# Edits to a helical minibinder against a C-type lectin domain-containing protein

Our target was a C-type lectin domain-containing protein, represented by this sequence: FSLKKFFSFHVLVLALNGKIIEVGEKILASNGKEVDFASALESCEEAGGTLATPTNEEENKAILGIVKQYNRYAYLGIKESETSGQFTYMNGMPLNYTNWHPREPNGKGTEKCVEMYTDGRWNDKRCNLYRLMICEF

The starting binder was a 92-residue design with four helices: SDELLKKLIKKMLEGQVLLPGMKKEFEKRQKKKGVSIDEIVEELFKEVKKFVAKVQKLKEKGEDTEENIQKVVEEAQEKLLEVVEDMLFKKN

In silico complex, binder last:
């Protein structure tokens, strides 16, 4: 039983130096860093949460507030499934809310991650680019 | 705000289900010590506020470099682990 990972560096950066807002039952937090999708997901999970994932308009607007504050596109907790080819939540469940930019997604098979633009609309994008990390808790 | 920061700390603790066996051991120690999650959150919050103030002072001086933030975060990590260890894992 190791306590060392209990307060990881990423947890504390969010708590001490991050932007924090509440929406419904969720808390959103970001430290303004841009990282690839895998790093963003790992950092949020290490902090005890996951990537910010809008499931309704209220949540989308809250995430947008952080995106606008940093003026950076952000990865969302939504990916294209390897098996179905459809975009799903990280737990594999189908989306029950979307806010795609017109004619998106358009990079099926190659752009398997999702970013939020600074207007709150979504775009499919490659997962290895650097985008704003936003965690939800 | 102070209340939002407390909520974040609590959610981080609850979401850190985290390593194998950690959740069960944490709950076992809470029960043994008679310490609620909210009591742990309050003690952690007291320390976190001090480190938030340190970061704010760095920002006010224009000294909030990545290196200086990292030093504050490392100090906070050590202190917060001491709080949890004292409350849940130390004898008597």
């Amino acid at each position: 039983f190791s306590l060392k990972k209990f307060f990881s560096f990423h947890v504390l950066v969010l708590a001490l130096n991050g932007k924090i807002i509440e929406v419904g039952e969720k808390i959103l937090a970001s430290n303004g860093k841009e990282v690839d999708f895998a790093s963003a997901l790992e950092s949020c999970e290490e902090a005890g949460g996951t990537l910010a994932t809008p499931t309704n308009e209220e949540e989308n607007k809250a995430i947008l507030g952080i995106v606008k504050q940093y003026n950076r596109y952000a990865y969302l907790g939504i990916k294209e499934s390897e098996t179905s080819g459809q975009f799903t939540y990280m737990n594999g469940m189908p989306l029950n809310y979307t806010n795609w930019h017109p004619r998106e997604p358009n990079g099926k098979g190659t752009e398997k991650c999702v970013e939020m633009y600074t207007d709150g609309r979504w775009n499919d994008k490659r997962c290895n680019l650097y985008r704003l990390m936003i965690c939800e808790f | 705000s102070d209340e939002l920061l407390k909520k974040l700390i609590k959610k981080m603790l609850e979401g850190q289900v985290l390593l194998p066996g950690m959740k069960k051991e944490f709950e076992k120690r809470q029960k043994k010590k008679g310490v609620s999650i909210d009591e742990i959150v309050e003690e952690l919050f007291k320390e976190v506020k001090k480190f938030v103030a340190k970061v704010q002072k760095l920002k006010e001086k224009g000294e909030d470099t990545e290196e200086n933030i990292q030093k504050v975060v490392e100090e906070a990590q050590e202190k917060l682990l001491e709080v949890v260890e004292d409350m849940l894992f130390k004898k008597n």

Every structure and binding effect you will meet here was predicted by computer, and none was measured in a laboratory.

Let's begin with the site. On the target's strands, I20, I27 and F137 formed a hydrophobic patch with acidic E22 nearby. A second, largely nonpolar stretch included the target's loop residues F6, F7 and F9 and helical residues L12, V13 and L16. The binder's first helix lay against the strand patch, while its third and fourth helices met the other stretch.

Each variant was made from, and compared with, the best design up to that point, which I'll call the parent sequence.

## K59G

In the binder's third helix, K59 made a hydrogen bond to target N17. The K59G edit removed its side chain altogether.

Predicted binding was essentially unchanged, and the parent sequence stayed. G59 had no lasting contact. Elsewhere, binder V55 picked up target L16, while binder Q77 lost its hydrogen bond to the backbone of target F7. The bond to N17 was apparently dispensable, perhaps because water could satisfy the same groups.

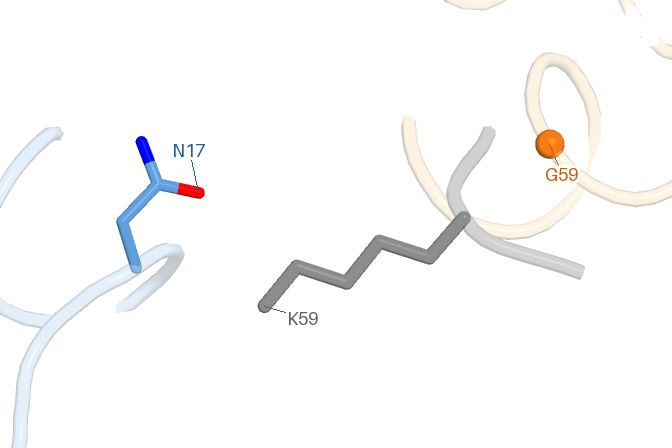
K59G beside target N17, with the old side chain gray, the new one orange and the target residue blue. Throughout, dashed lines are the polar contacts of just the one model drawn; some don't hold up in repeat predictions, and the text doesn't count them.

## M12Q and L80M

Next, M12Q put an amide where a first-helix methionine had rested against target V11 and F137. In the fourth helix, L80M replaced a leucine that touched target F7.

The modelled interface deteriorated, and neither edit was kept. M80 still met F7, and Q12 contacted target F6, A47 and F137, hydrogen-bonding to the A47 backbone. However, binder L4 lost target I27, and binder L8 lost target I20. Looser packing along the first helix may have outweighed the new bond.

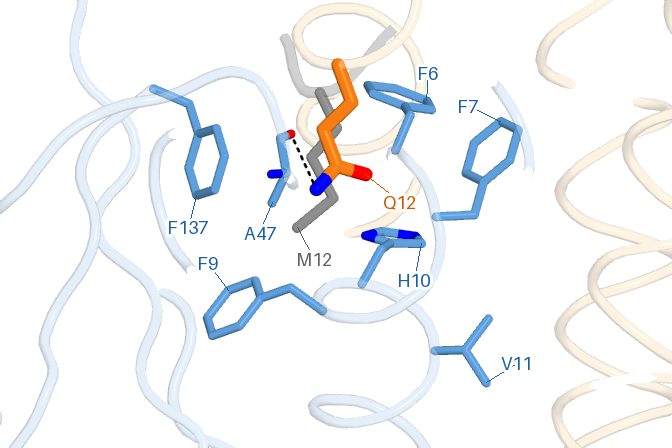
M12Q among target residues including F6, V11, A47 and F137.

## L19V and F26L

This variant made two hydrophobic side chains smaller, through L19V in the first helix and F26L in the second. Neither original residue was in regular contact with the target.

The pair made no appreciable difference to predicted binding and was left behind. The replacements also lacked steady contacts, suggesting that smaller nonpolar residues could serve at both positions.

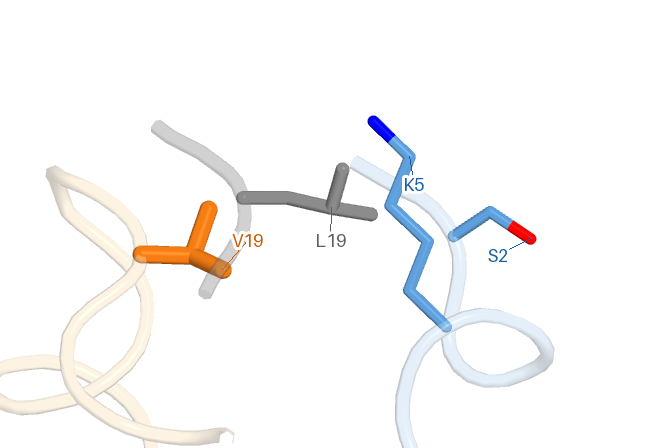
L19V with target S2 and K5.

## F26H

Now take that same binder phenylalanine, with no consistent partner on the target, and change it alone to histidine.

F26H was predicted to weaken binding, so F26 stayed. Histidine found no partner either, so the contacts offered no explanation. Since leucine had been tolerated, one possibility is that a nonpolar residue here supported the binder's own fold.

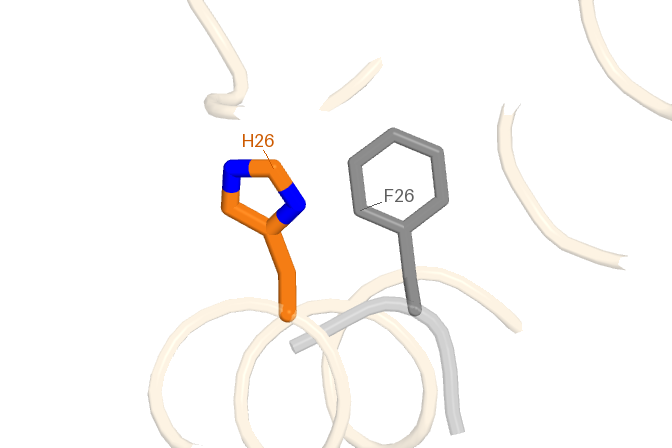
F26H, with the old binder superimposed on the new pose and no target residue near enough to draw.

## L80P and V84I

In the fourth helix, L80 and V84 both leaned on target F7. They became proline and isoleucine, respectively.

The modelled interface held roughly level, and the parent sequence was retained. P80 only grazed F7, I84 made no stable contact, and binder Q77 lost its bond to the F7 backbone. Proline usually disrupts a helix, so this tolerance suggests that the region contributed little in this setting.

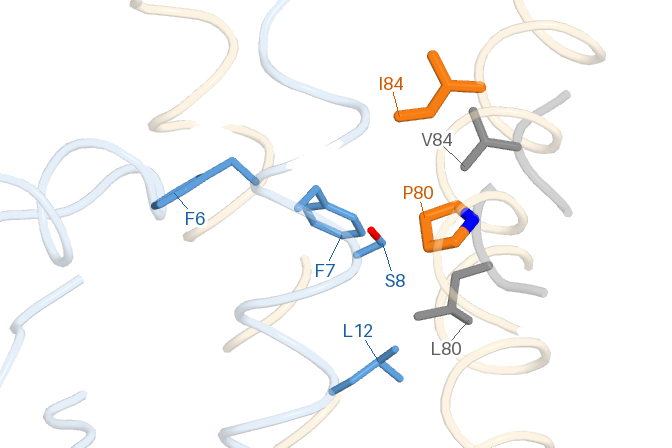
L80P and V84I with target F6, F7, S8 and L12.

## M12Q and L81Q

Here M12Q came with L81Q in the fourth helix. The methionine had touched target V11 and F137, and the leucine target L3 and F7.

Together they were predicted to weaken binding, and both were dropped. Q12 kept V11 and F137 and added target A47, but Q81 merely brushed target F1, S2 and K4. Polar amides probably suited these hydrophobic surfaces less well, though we cannot divide the cost between them.

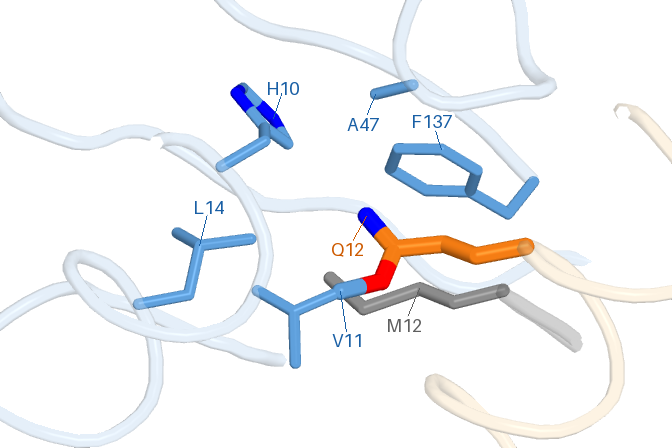
M12Q with target H10, V11, L14, A47 and F137.

## K11Q and F26Y

K11, in the first helix, lay across target I27 and F137 and hydrogen-bonded to the backbone of target E25. K11Q removed its charge, while F26Y added a hydroxyl to a second-helix residue without steady target contacts.

The modelled interface deteriorated sharply, and the parent sequence stood. Q11 kept the packing but bonded to the F137 backbone instead of E25, and binder V55 gained target L16. Lysine's reach and charge may have mattered, as may the added polarity at position 26.

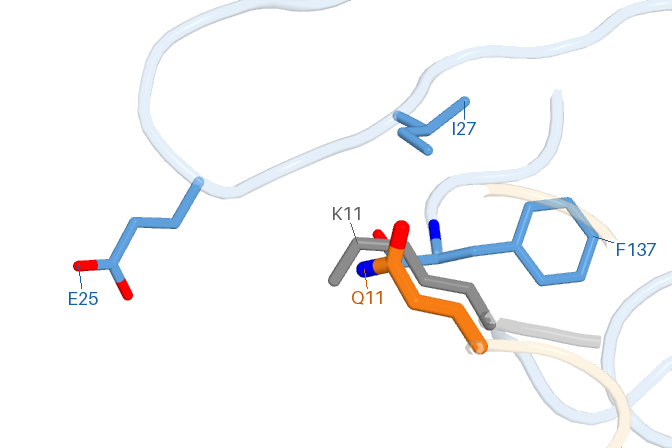
K11Q with target E25, I27 and F137.

## L8F and L81I

Binder L8 sat on the strand patch, touching target I20, I27 and F137. L8F enlarged it, and L81I reshaped the residue that met target L3 and F7.

Predicted binding stayed about where it was, so neither edit went forward. F8 added target L14 and A29, while I81 traded target F7 for K4. Among other shifts, binder Q16 bonded to the backbone of target K5, and binder V55 replaced V52 against target L16. The patch seemed to accommodate a nonpolar ring, but extra contacts brought no clear advantage.

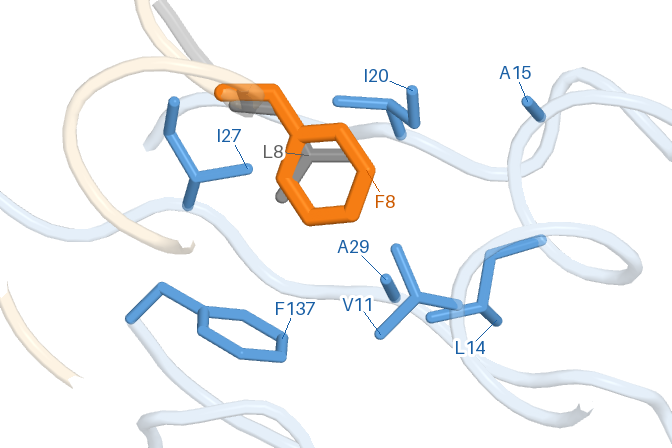
L8F among target residues including L14, I20, I27, A29 and F137.

## L8R and E25R

What about arginine in place of that leucine on target I20, I27 and F137? L8R was paired with E25R, which reversed the charge of a second-helix residue that skimmed target F1.

This variant was predicted to weaken binding greatly and was set aside. Its placement was too uncertain to read new contacts. Burying a charge against the hydrophobic patch is a plausible cause, although E25R may have contributed.

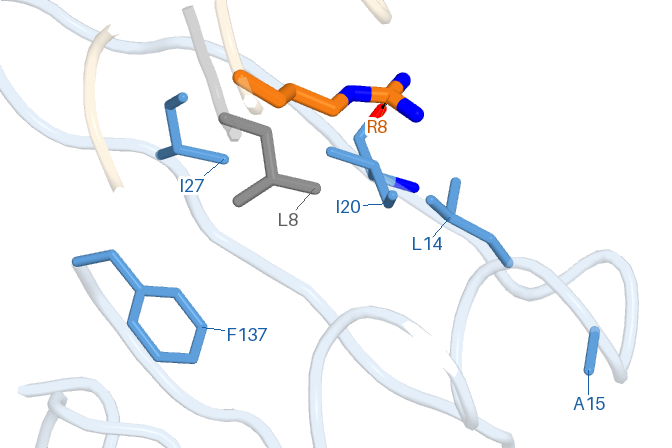
L8R with target L14, A15, I20, I27 and F137.

## M12Y and Q77D

M12Y placed an aromatic ring where methionine had met target V11 and F137. Q77D changed a fourth-helix glutamine that touched target F7 and L12 and hydrogen-bonded to the F7 backbone.

With these edits the modelled interface deteriorated, leaving the parent sequence in place. Y12 touched target A47 and bonded to the backbone of target S8, while D77 shifted its packing and backbone bond to target F9. The new bonds probably failed to repay the lost hydrophobic contacts.

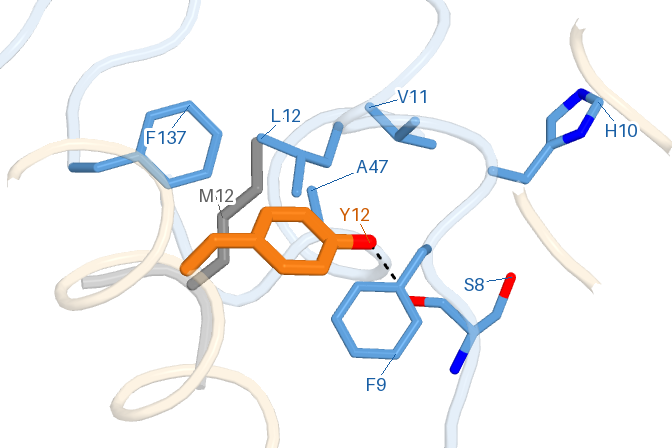
M12Y among target residues including S8, V11, A47 and F137.

## V52D and L80K

Two nonpolar residues became charged in this variant. V52D altered a third-helix contact with target L16, and L80K a fourth-helix contact with target F7.

Binding was predicted to remain much the same, and the pair was not adopted. D52 scarcely reached L16, while K80 settled against target F9, perhaps using the nonpolar part of its chain. Both positions may have been exposed enough to leave a charge in water.

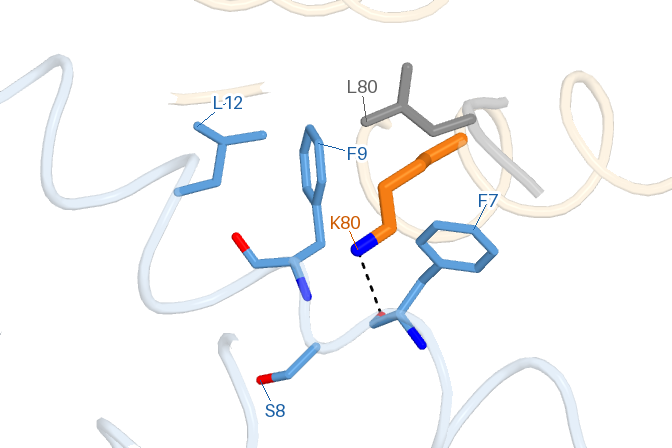
L80K with target F7, S8, F9 and L12.

## P20K

Back in the first helix, P20 had no persistent contact with the target. P20K exchanged it for lysine.

The modelled interface improved, and this variant became the parent sequence. K20 made no steady contact either, and binder Q77 lost its bond to the target F7 backbone, so the contacts did not explain the gain. Proline lacks the backbone hydrogen used in helical bonding, and replacing it may have steadied the helix.

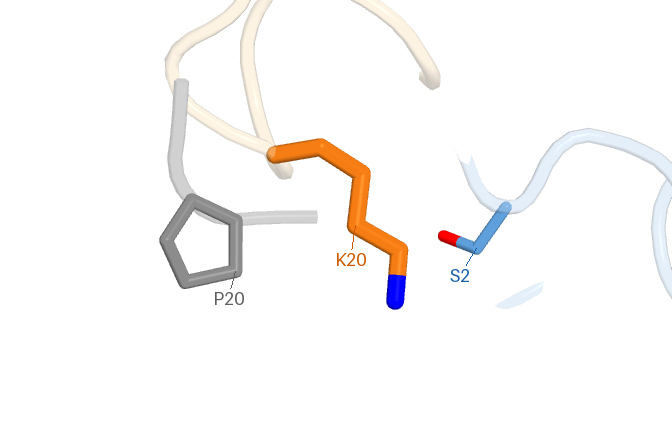
P20K with target S2, the old binder overlaid on the new pose.

## K7N and F26N

With K20 now in place, K7N changed the first-helix lysine that formed a salt bridge with target E22. Alongside it, F26N replaced the phenylalanine that still had no regular target partner.

The pair was predicted to weaken binding severely and was discarded. No reliable bound arrangement emerged. Asparagine could not supply the salt bridge, and a polar residue at position 26 may again have unsettled the binder.

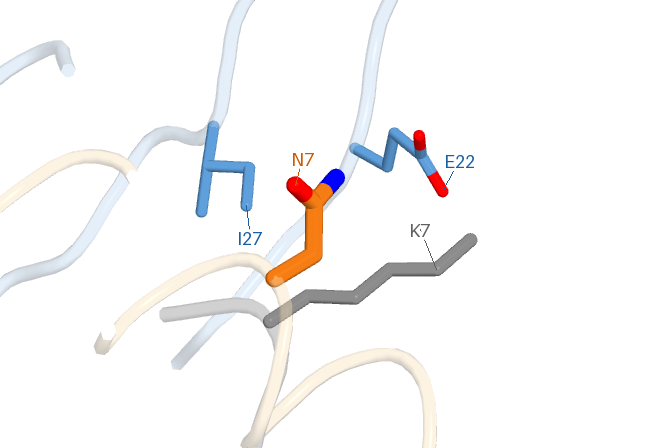
K7N with target E22 and I27.

## G15T

G15, in the first helix, made only glancing contact with target G48. G15T gave it a branched side chain.

Here the modelled interface deteriorated badly, and glycine stayed. The binder could not be placed with confidence, so its new contacts were unknown. Glycine may have allowed a close approach that left no room for threonine.

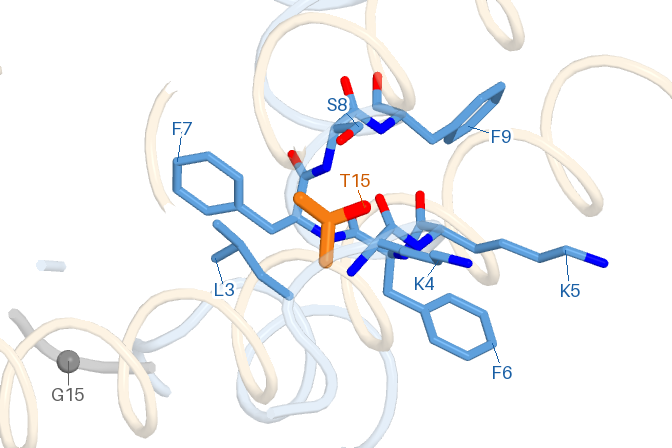
G15T overlaid on the earlier design's pose, with target residues L3 through F9.

## L8Y

In the current parent sequence, binder L8 touched target L14, I20, I27 and F137. This variant carried L8Y as its only edit.

Tyrosine was predicted to weaken binding and was not kept. It lost L14 but added target H10 and A29, including a hydrogen bond to H10. Phenylalanine had been tolerated in a different background, so the difficulty may have been fitting a hydroxyl at the tip of an already large ring.

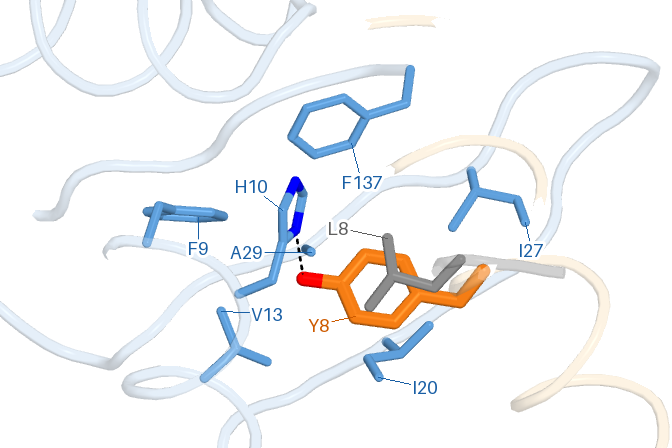
L8Y among target residues including H10, I20, I27, A29 and F137.

## L8T and V52E

L8T put a small polar residue in place of the leucine on target L14, I20, I27 and F137. V52E replaced the third-helix valine, which now touched target A15 and L16.

The modelled interface improved, and both edits entered the parent sequence. T8 kept only I27, and E52 only L16. Binder M12 lost target V11 and A47, and binder F51 lost target L16. In exchange, binder Q16 hydrogen-bonded to the backbone of target A47, and binder K20 to the backbones of target F6 and E46. A smaller residue at position 8 may have let the helix resettle, but neither edit was tested alone.

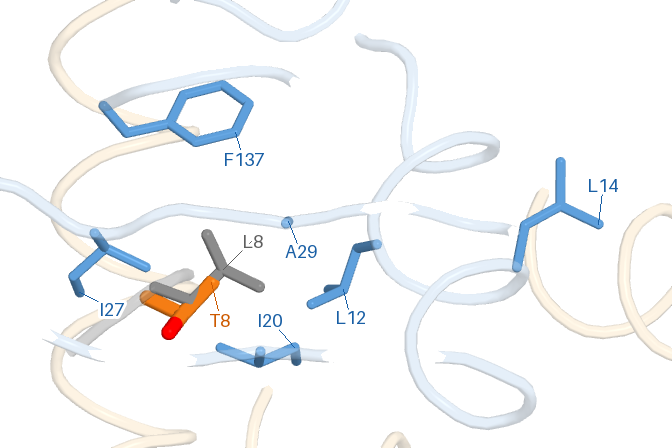
L8T with target L12, L14, I20, I27, A29 and F137.

## L8T, P20K and V52E together

The best design overall carried these three edits and was predicted to bind far better than the starting design, with a confidently modelled interface.

Its sequence was: SDELLKKTIKKMLEGQVLLKGMKKEFEKRQKKKGVSIDEIVEELFKEVKKFEAKVQKLKEKGEDTEENIQKVVEEAQEKLLEVVEDMLFKKN

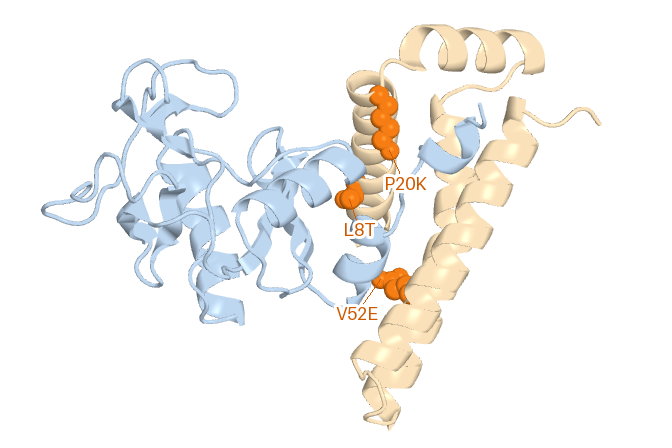
The whole final complex, with the target pale blue, the binder pale orange and side chains that differ from the start as orange spheres.

So what did this target want from a binder? The predictions favored a first helix fitted closely to the strand patch. In the final model, binder L4, T8, K11 and M12 together covered target I20, I27 and F137. Binder K7 paired with target E22, while K11, Q16 and K20 supplied hydrogen bonds to the target's backbone. The results supported lysine over proline at position 20. They also pointed toward keeping lysines at 7 and 11 and methionine at 12, although that evidence came from paired edits.

The third and fourth helices covered target F7, F9, V13 and L16 and appeared more forgiving. Binder positions 52, 59 and 80 accepted substantial changes, while position 81 seemed best kept nonpolar.

At binder position 8, the predictions favored small threonine, in company with E52, and disfavored tyrosine and probably arginine. They also favored keeping glycine at 15 and phenylalanine or leucine at 26. Threonine at 15 and more polar residues at 26 were choices to avoid in these models, even though the original residues had hardly touched the target when they were edited.